Target, a PhoH family protein from Betaproteobacteria: MKPTEIVLHPLDNVRLANLCGALDENIRQIETAFDVTIARRSERFTLQGASAQTHHAARALRHFYEKSDAPLSVDDIQLGLIEVVKLGRVVARRRC

Starting minibinder: SNPFVGLSPEQKRLTEKIFDKLDDIFDKELDKFAGQLARIDKLAAEVEAAGGSPAGQARVRAERSKLAKAAHKFNRVQRELNRIKRAYYEANHQ

Computed backbone of the complex, before any changes:
């Protein structure tokens, strides 16, 4: 298994806090959705899991970071996961 | 254990045909969700253009919440399908 690493920019600690949510609850939802493990150090995220799933999770992190100028609710995360999957269409085909 | 170990060639063909059909169903559902999100975004824009009334904003929130509940269920089913497909390909195509 090869870890995937992404860096979110520009650095914005308020956006990072909103992305992660209280007690990293938003990160946990993304982990659950794609069966990956996500570790964060500041704006650097390390994703572990099947390659297709870590790419989905990376797309999700970037998508939500763009929207994290305000807090993200559970509903925002669940709706956003739909958008991430649709744009990629990767999960809907023979990718594992 | 992996339930997909030991499948005959015909069973593999049928399984992959079923996966393709399910993929088509999920693609159609994703298109429906995208349409509903676009509709809600348009409603939100109309509400903001009209001054962002509390009643209008509440309607937008209610529509989003309803769609989000459906999305939550869909995301769970999609995850389970992906787990099943991964087990299949680990047993038969790796």

All structures and outcomes described here were computed predictions, and none was checked by experiment.

## Mutant 1

The binder with alanine 68 changed to valine and asparagine 75 to valine was predicted to perform far worse than the starting design, which stayed the template (the best design so far). Binder Ala68 had rested against target Asp75 and Leu79, while binder Asn75 had hydrogen-bonded to target Gln78. The mutant could not be placed reliably, perhaps because of crowding at 68 or lost hydrogen bonding at 75.

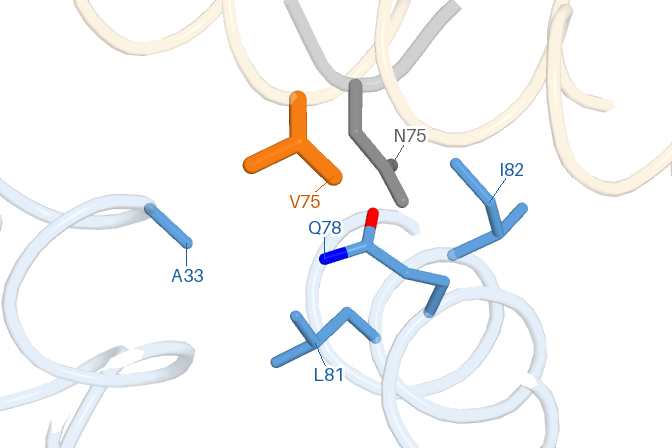
Asparagine 75 (gray) to valine (orange), with target Ala33, Gln78, Leu81 and Ile82 in blue. These views use one predicted model apiece and draw its polar contacts as dashes; some don't hold up in repeat predictions, and the text doesn't count them.

## Mutant 2

The predicted effect on binding of leucine 37 to tyrosine and phenylalanine 74 to tryptophan was strongly negative. Binder Leu37 had touched target Leu79 and Glu83, and binder Phe74 had met target Ile82. No dependable complex emerged, so the larger rings may not have fitted.

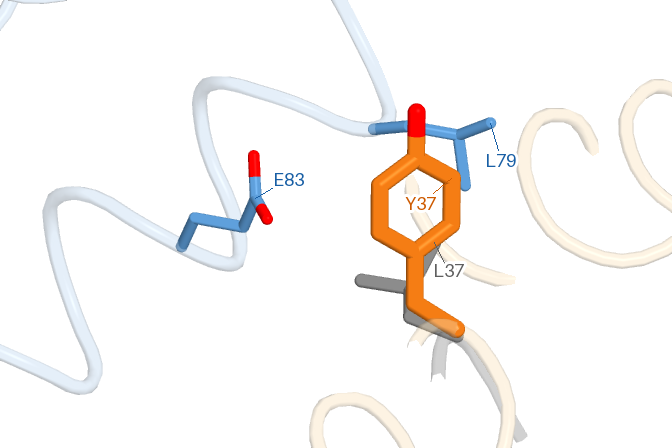
Leucine 37 to tyrosine, overlaid on the template's pose beside target Leu79 and Glu83.

## Mutant 3

With aspartate 27 changed to isoleucine and phenylalanine 33 to tryptophan, the modelled mutant looked like a far worse binder than the template. Its placement was uncertain. Isoleucine could not replace the aspartate's salt bridges to target Arg89 and Arg93, and tryptophan may have been too bulky where phenylalanine had met target Ile82.

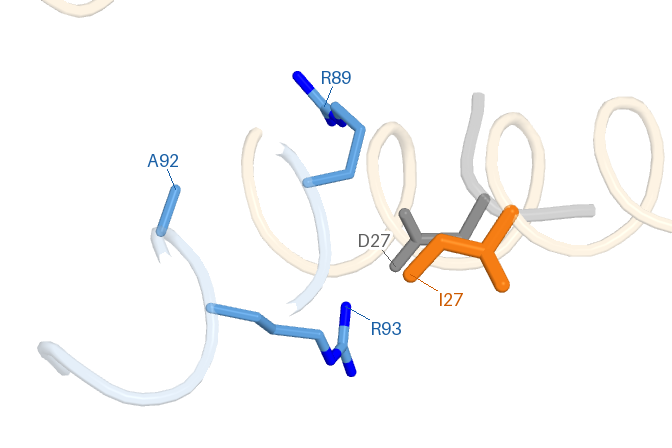
Aspartate 27 to isoleucine, near target Arg89, Ala92 and Arg93.

## Mutant 4

Changing phenylalanine 33 to tyrosine and leucine 37 to arginine greatly weakened predicted binding. The original pair had covered target Leu79, Ile82 and Glu83, and the mutant found no convincing position. Larger, more polar side chains probably suited this mostly hydrophobic patch poorly.

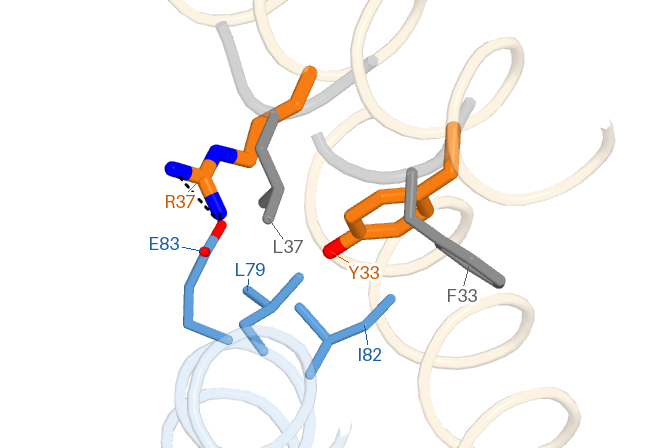
Leucine 37 to arginine and phenylalanine 33 to tyrosine, with target Leu79, Ile82 and Glu83.

## Mutant 5

Arginine 64 to phenylalanine, with arginine 83 to asparagine, seemed to diminish computed affinity sharply. The arginines had formed salt bridges with target Asp76 and Asp35 respectively, and the first had also touched target Leu79. Losing both charges may explain why no reliable complex was obtained.

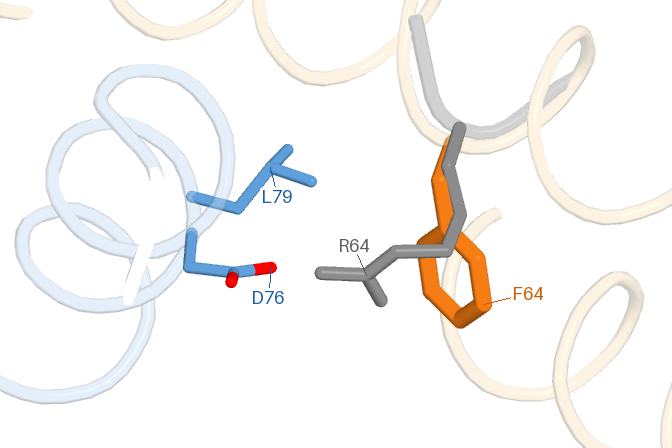
Arginine 64 to phenylalanine, overlaid on the template's pose beside target Asp76 and Leu79.

## Mutant 6

The form carrying aspartate 23 to leucine and phenylalanine 33 to proline was predicted to perform on a par with the template, which was kept. Binder Asp23 had only grazed target Arg93, whereas leucine lay against target Arg89. Proline preserved the contact with target Ile82 despite its tendency to disturb helices, suggesting that binder position 33 did not need an aromatic ring.

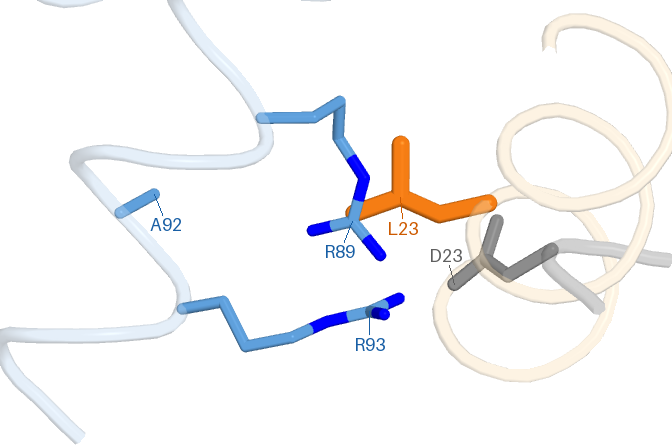
Aspartate 23 to leucine, near target Arg89, Ala92 and Arg93.

## Mutant 7

The computed effect on binding of serine 65 to histidine and lysine 85 to glutamate was positive, and this mutant became the template. Serine had scarcely reached target Asp75, while the longer histidine hydrogen-bonded to it. Binder position 85 had no lasting target contact in either form. The new bond was a plausible contributor, but neither change was tested alone.

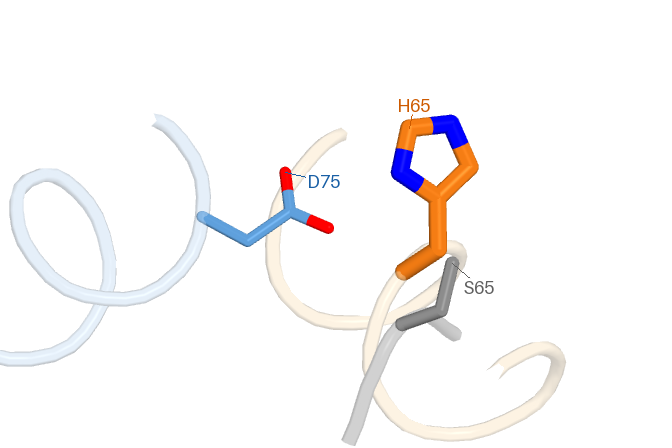
Serine 65 to histidine, beside target Asp75.

## Mutant 8

With phenylalanine 33 changed to leucine and asparagine 75 to phenylalanine, the modelled mutant looked like a better binder, and both changes were carried forward. Leucine kept the contact with target Ile82. Binder Phe75 gave up the hydrogen bonds to target Gln78 but spread across target Ala33, Leu81, Ile82 and Val85. Burying that hydrophobic surface probably outweighed the lost bonds, although the leucine may also have helped.

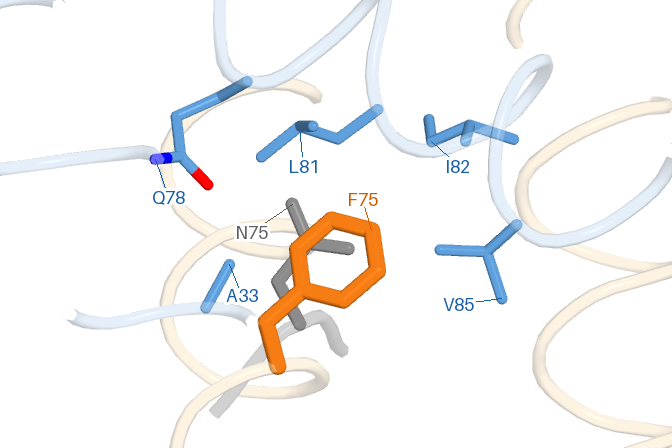
Asparagine 75 to phenylalanine, among target Ala33, Gln78, Leu81, Ile82 and Val85.

## Mutant 9

Changing alanine 71 to serine and phenylalanine 75 to tyrosine left predicted binding as it was, and the template stood. Tyrosine retained most of the ring's packing and hydrogen-bonded to the backbone of target Gln78 and Ile82. Serine only brushed target Ile82, where alanine had sat closely, so a gain and a loss may have cancelled.

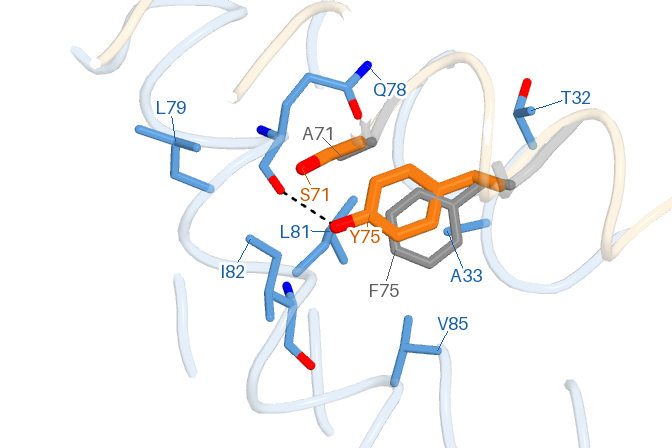
Phenylalanine 75 to tyrosine and alanine 71 to serine, with target residues including Ala33, Gln78, Leu81, Ile82 and Val85.

## Mutant 10

Alanine 68 to asparagine, with phenylalanine 75 to isoleucine, seemed to diminish modelled affinity greatly. Isoleucine still touched target Ala33 and Leu81 but lost target Ile82 and Val85. Asparagine hydrogen-bonded to the backbone of target Asp75, yet lacked alanine's contact with target Leu79, and binder His65 let go of target Asp75. Reduced hydrophobic coverage was a likely cause.

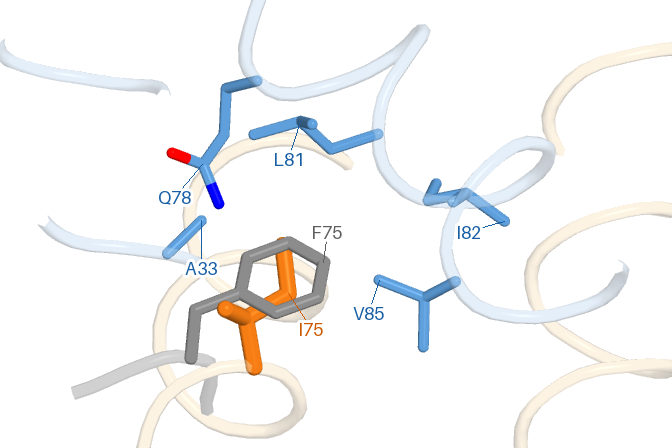
Phenylalanine 75 to isoleucine, among target Ala33, Gln78, Leu81, Ile82 and Val85.

## Mutant 11

The form with histidine 65 changed to arginine and alanine 87 to arginine was predicted to perform about as well as the template and was not adopted. Binder Arg65 replaced the hydrogen bond to target Asp75 with a salt bridge, apparently an even trade. Binder position 87 made no persistent target contact before or after.

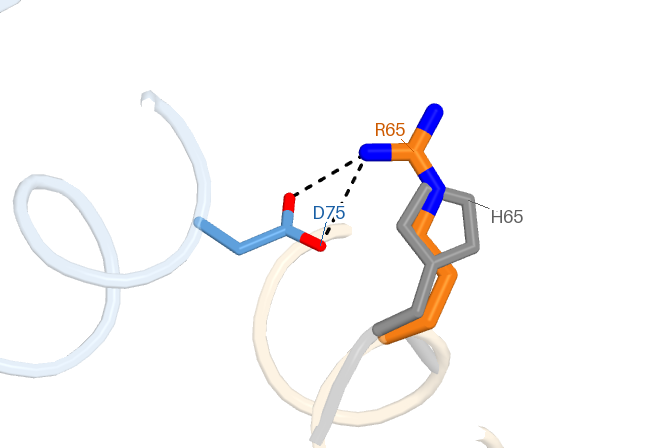
Histidine 65 to arginine, beside target Asp75.

## Mutant 12

The expected effect on binding of aspartate 27 to leucine and alanine 34 to glycine was neutral, so the template was retained. Leucine lost the salt bridge to target Arg89 and only skimmed target Val90 and Val91, while glycine loosened the contact with target Lys86. Binder Leu67 gained a contact with target Ile82, but it was unclear why the losses cost so little.

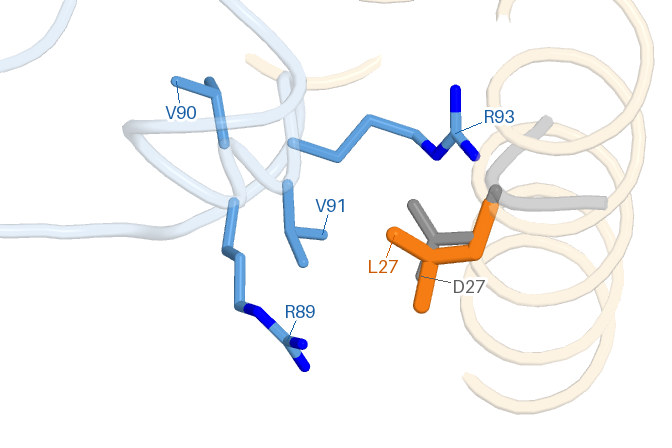
Aspartate 27 to leucine, near target Arg89, Val90, Val91 and Arg93.

## Mutant 13

Changing arginine 76 to leucine and valine 77 to alanine strengthened predicted binding, making this mutant the template. The contacts did not explain the gain: binder position 76 just grazed target Thr32 in both forms, and binder position 77 had no steady partner on the target. Alanine favors helices more than valine does, so a more stable binder helix was one possibility.

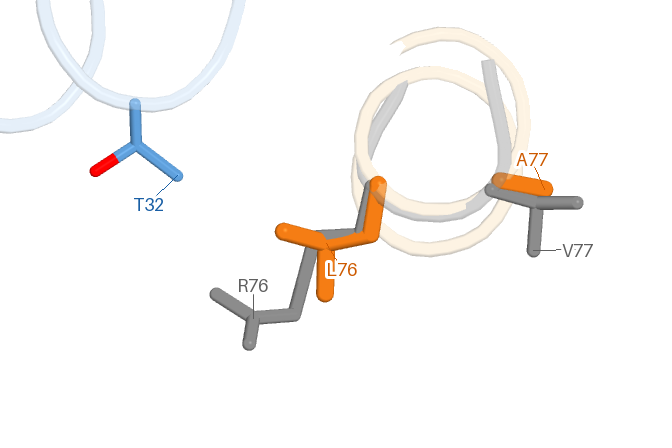
Arginine 76 to leucine and valine 77 to alanine, with target Thr32.

## Mutant 14

Alanine 71 to valine, with arginine 79 to tyrosine, seemed to diminish computed affinity. Valine touched target Gln78 and Ile82 as alanine had, but binder Leu33 and Phe75 both lost target Ile82, as though the branched side chain had wedged them away. Tyrosine kept the arginine's contact with target Asp35 and lost target Thr32. Either change could have been responsible.

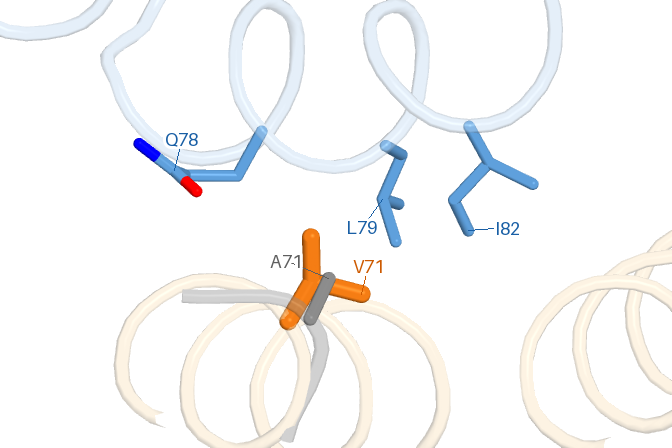
Alanine 71 to valine, facing target Gln78, Leu79 and Ile82.

## Mutant 15

The form carrying phenylalanine 26 to aspartate and alanine 71 to arginine was predicted to perform far worse than the template. It had no trustworthy placement. Arginine was probably too large for alanine's spot against target Gln78 and Ile82. Binder Phe26 had hardly touched target Arg89, but a charge there could have disturbed the binder's own fold.

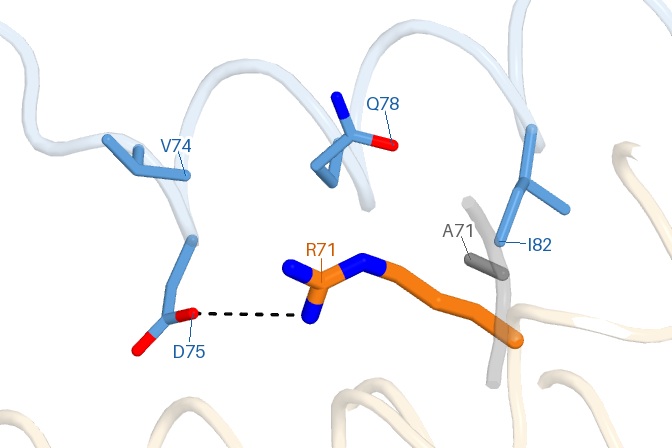
Alanine 71 to arginine, with target Val74, Asp75, Gln78 and Ile82.

## Mutant 16

The modelled effect on binding of lysine 17 to glutamate and aspartate 31 to asparagine was neutral, and neither was kept. Binder Asn31 hydrogen-bonded to target Lys86 in place of the salt bridge, suggesting that an uncharged polar partner sufficed. Binder position 17 had no stable target contact either way.

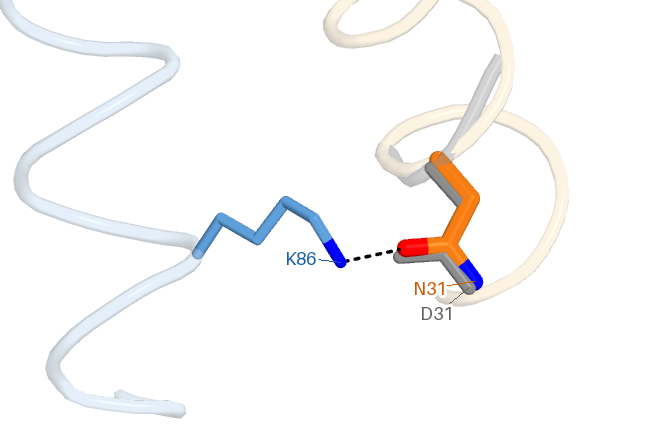
Aspartate 31 to asparagine, beside target Lys86.

## Mutant 17

With histidine 65 changed to serine and alanine 70 to lysine, the modelled mutant looked like neither a better nor a worse binder, and the template stayed. Serine lost the hydrogen bond to target Asp75, while binder position 70 held no steady contact in either form. This cast doubt on that bond as the source of the gain in mutant 7.

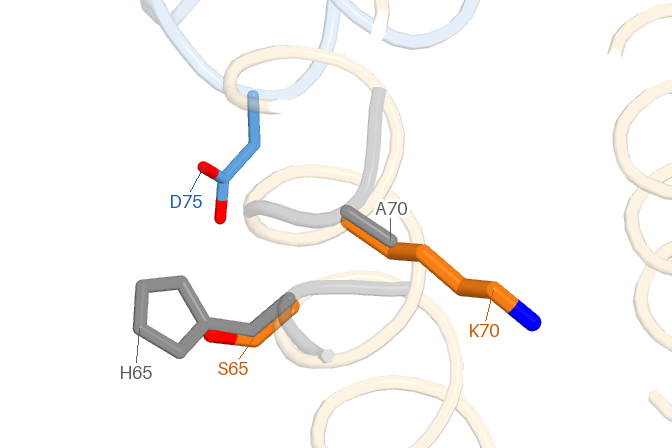
Histidine 65 to serine and alanine 70 to lysine, with target Asp75.

## Mutant 18

Changing aspartate 27 to lysine and arginine 79 to proline weakened predicted binding. Lysine lost the salt bridge to target Arg89, which may have repelled it, and binder Leu30 also lost contact with that arginine. Proline still touched target Asp35 but no longer target Thr32, and it may have strained the binder's second helix.

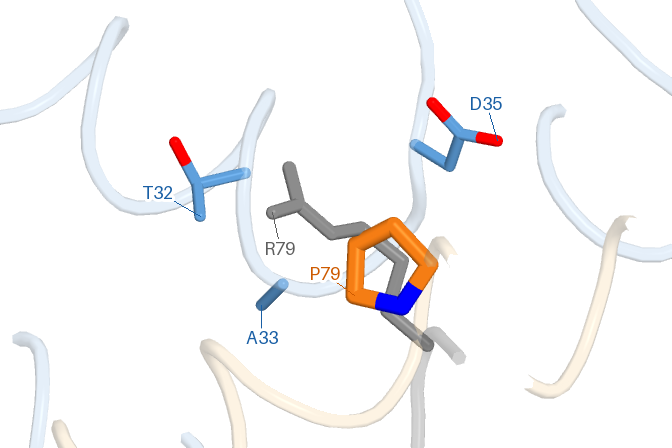
Arginine 79 to proline, near target Thr32, Ala33 and Asp35.

## Overall best design

Mutant 13 was the best design, predicted to bind far better than the start. It carried phenylalanine 33 to leucine, serine 65 to histidine, asparagine 75 to phenylalanine, arginine 76 to leucine, valine 77 to alanine and lysine 85 to glutamate.

Its sequence: SNPFVGLSPEQKRLTEKIFDKLDDIFDKELDKLAGQLARIDKLAAEVEAAGGSPAGQARVRAERHKLAKAAHKFFLAQRELNRIERAYYEANHQ

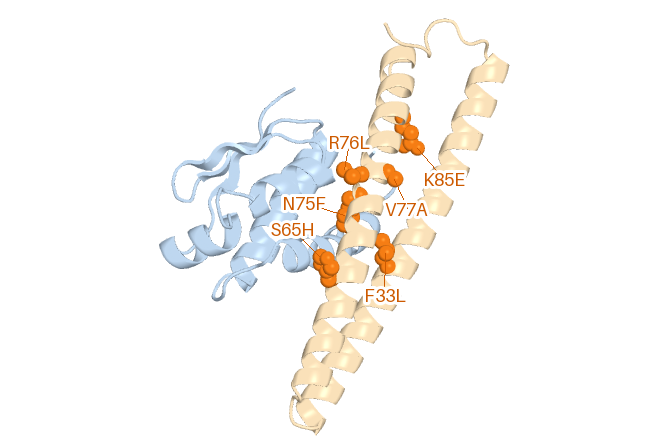
The final complex, with the target in pale blue, the binder in pale orange and side chains that differ from the start as orange spheres.

## What the predictions favored

The predictions favored hydrophobic coverage of target Leu79, Leu81, Ile82 and Val85. The binder supplied this with an aromatic ring at 75, leucines at 30, 33, 37 and 67, and small alanines at 68 and 71. Around that core, binder Asp27 and Asp31 paired with target Arg89 and Lys86, and binder Arg64 and Arg83 with target Asp76 and Asp35. The edges allowed some variation, as mutants with Leu27, Asn31, Ser65 or Arg65 matched their templates. Binder Leu76, Ala77 and Glu85 accompanied gains without making firm target contacts.

Because changes came in pairs, the features to avoid could only be inferred. Poorer predicted binding went with extra bulk at binder positions 33, 37, 68, 71 or 74, valine or isoleucine at 75, and loss of both arginines at 64 and 83. It also went with aspartate at 26, lysine at 27, and tyrosine or proline in place of binder Arg79.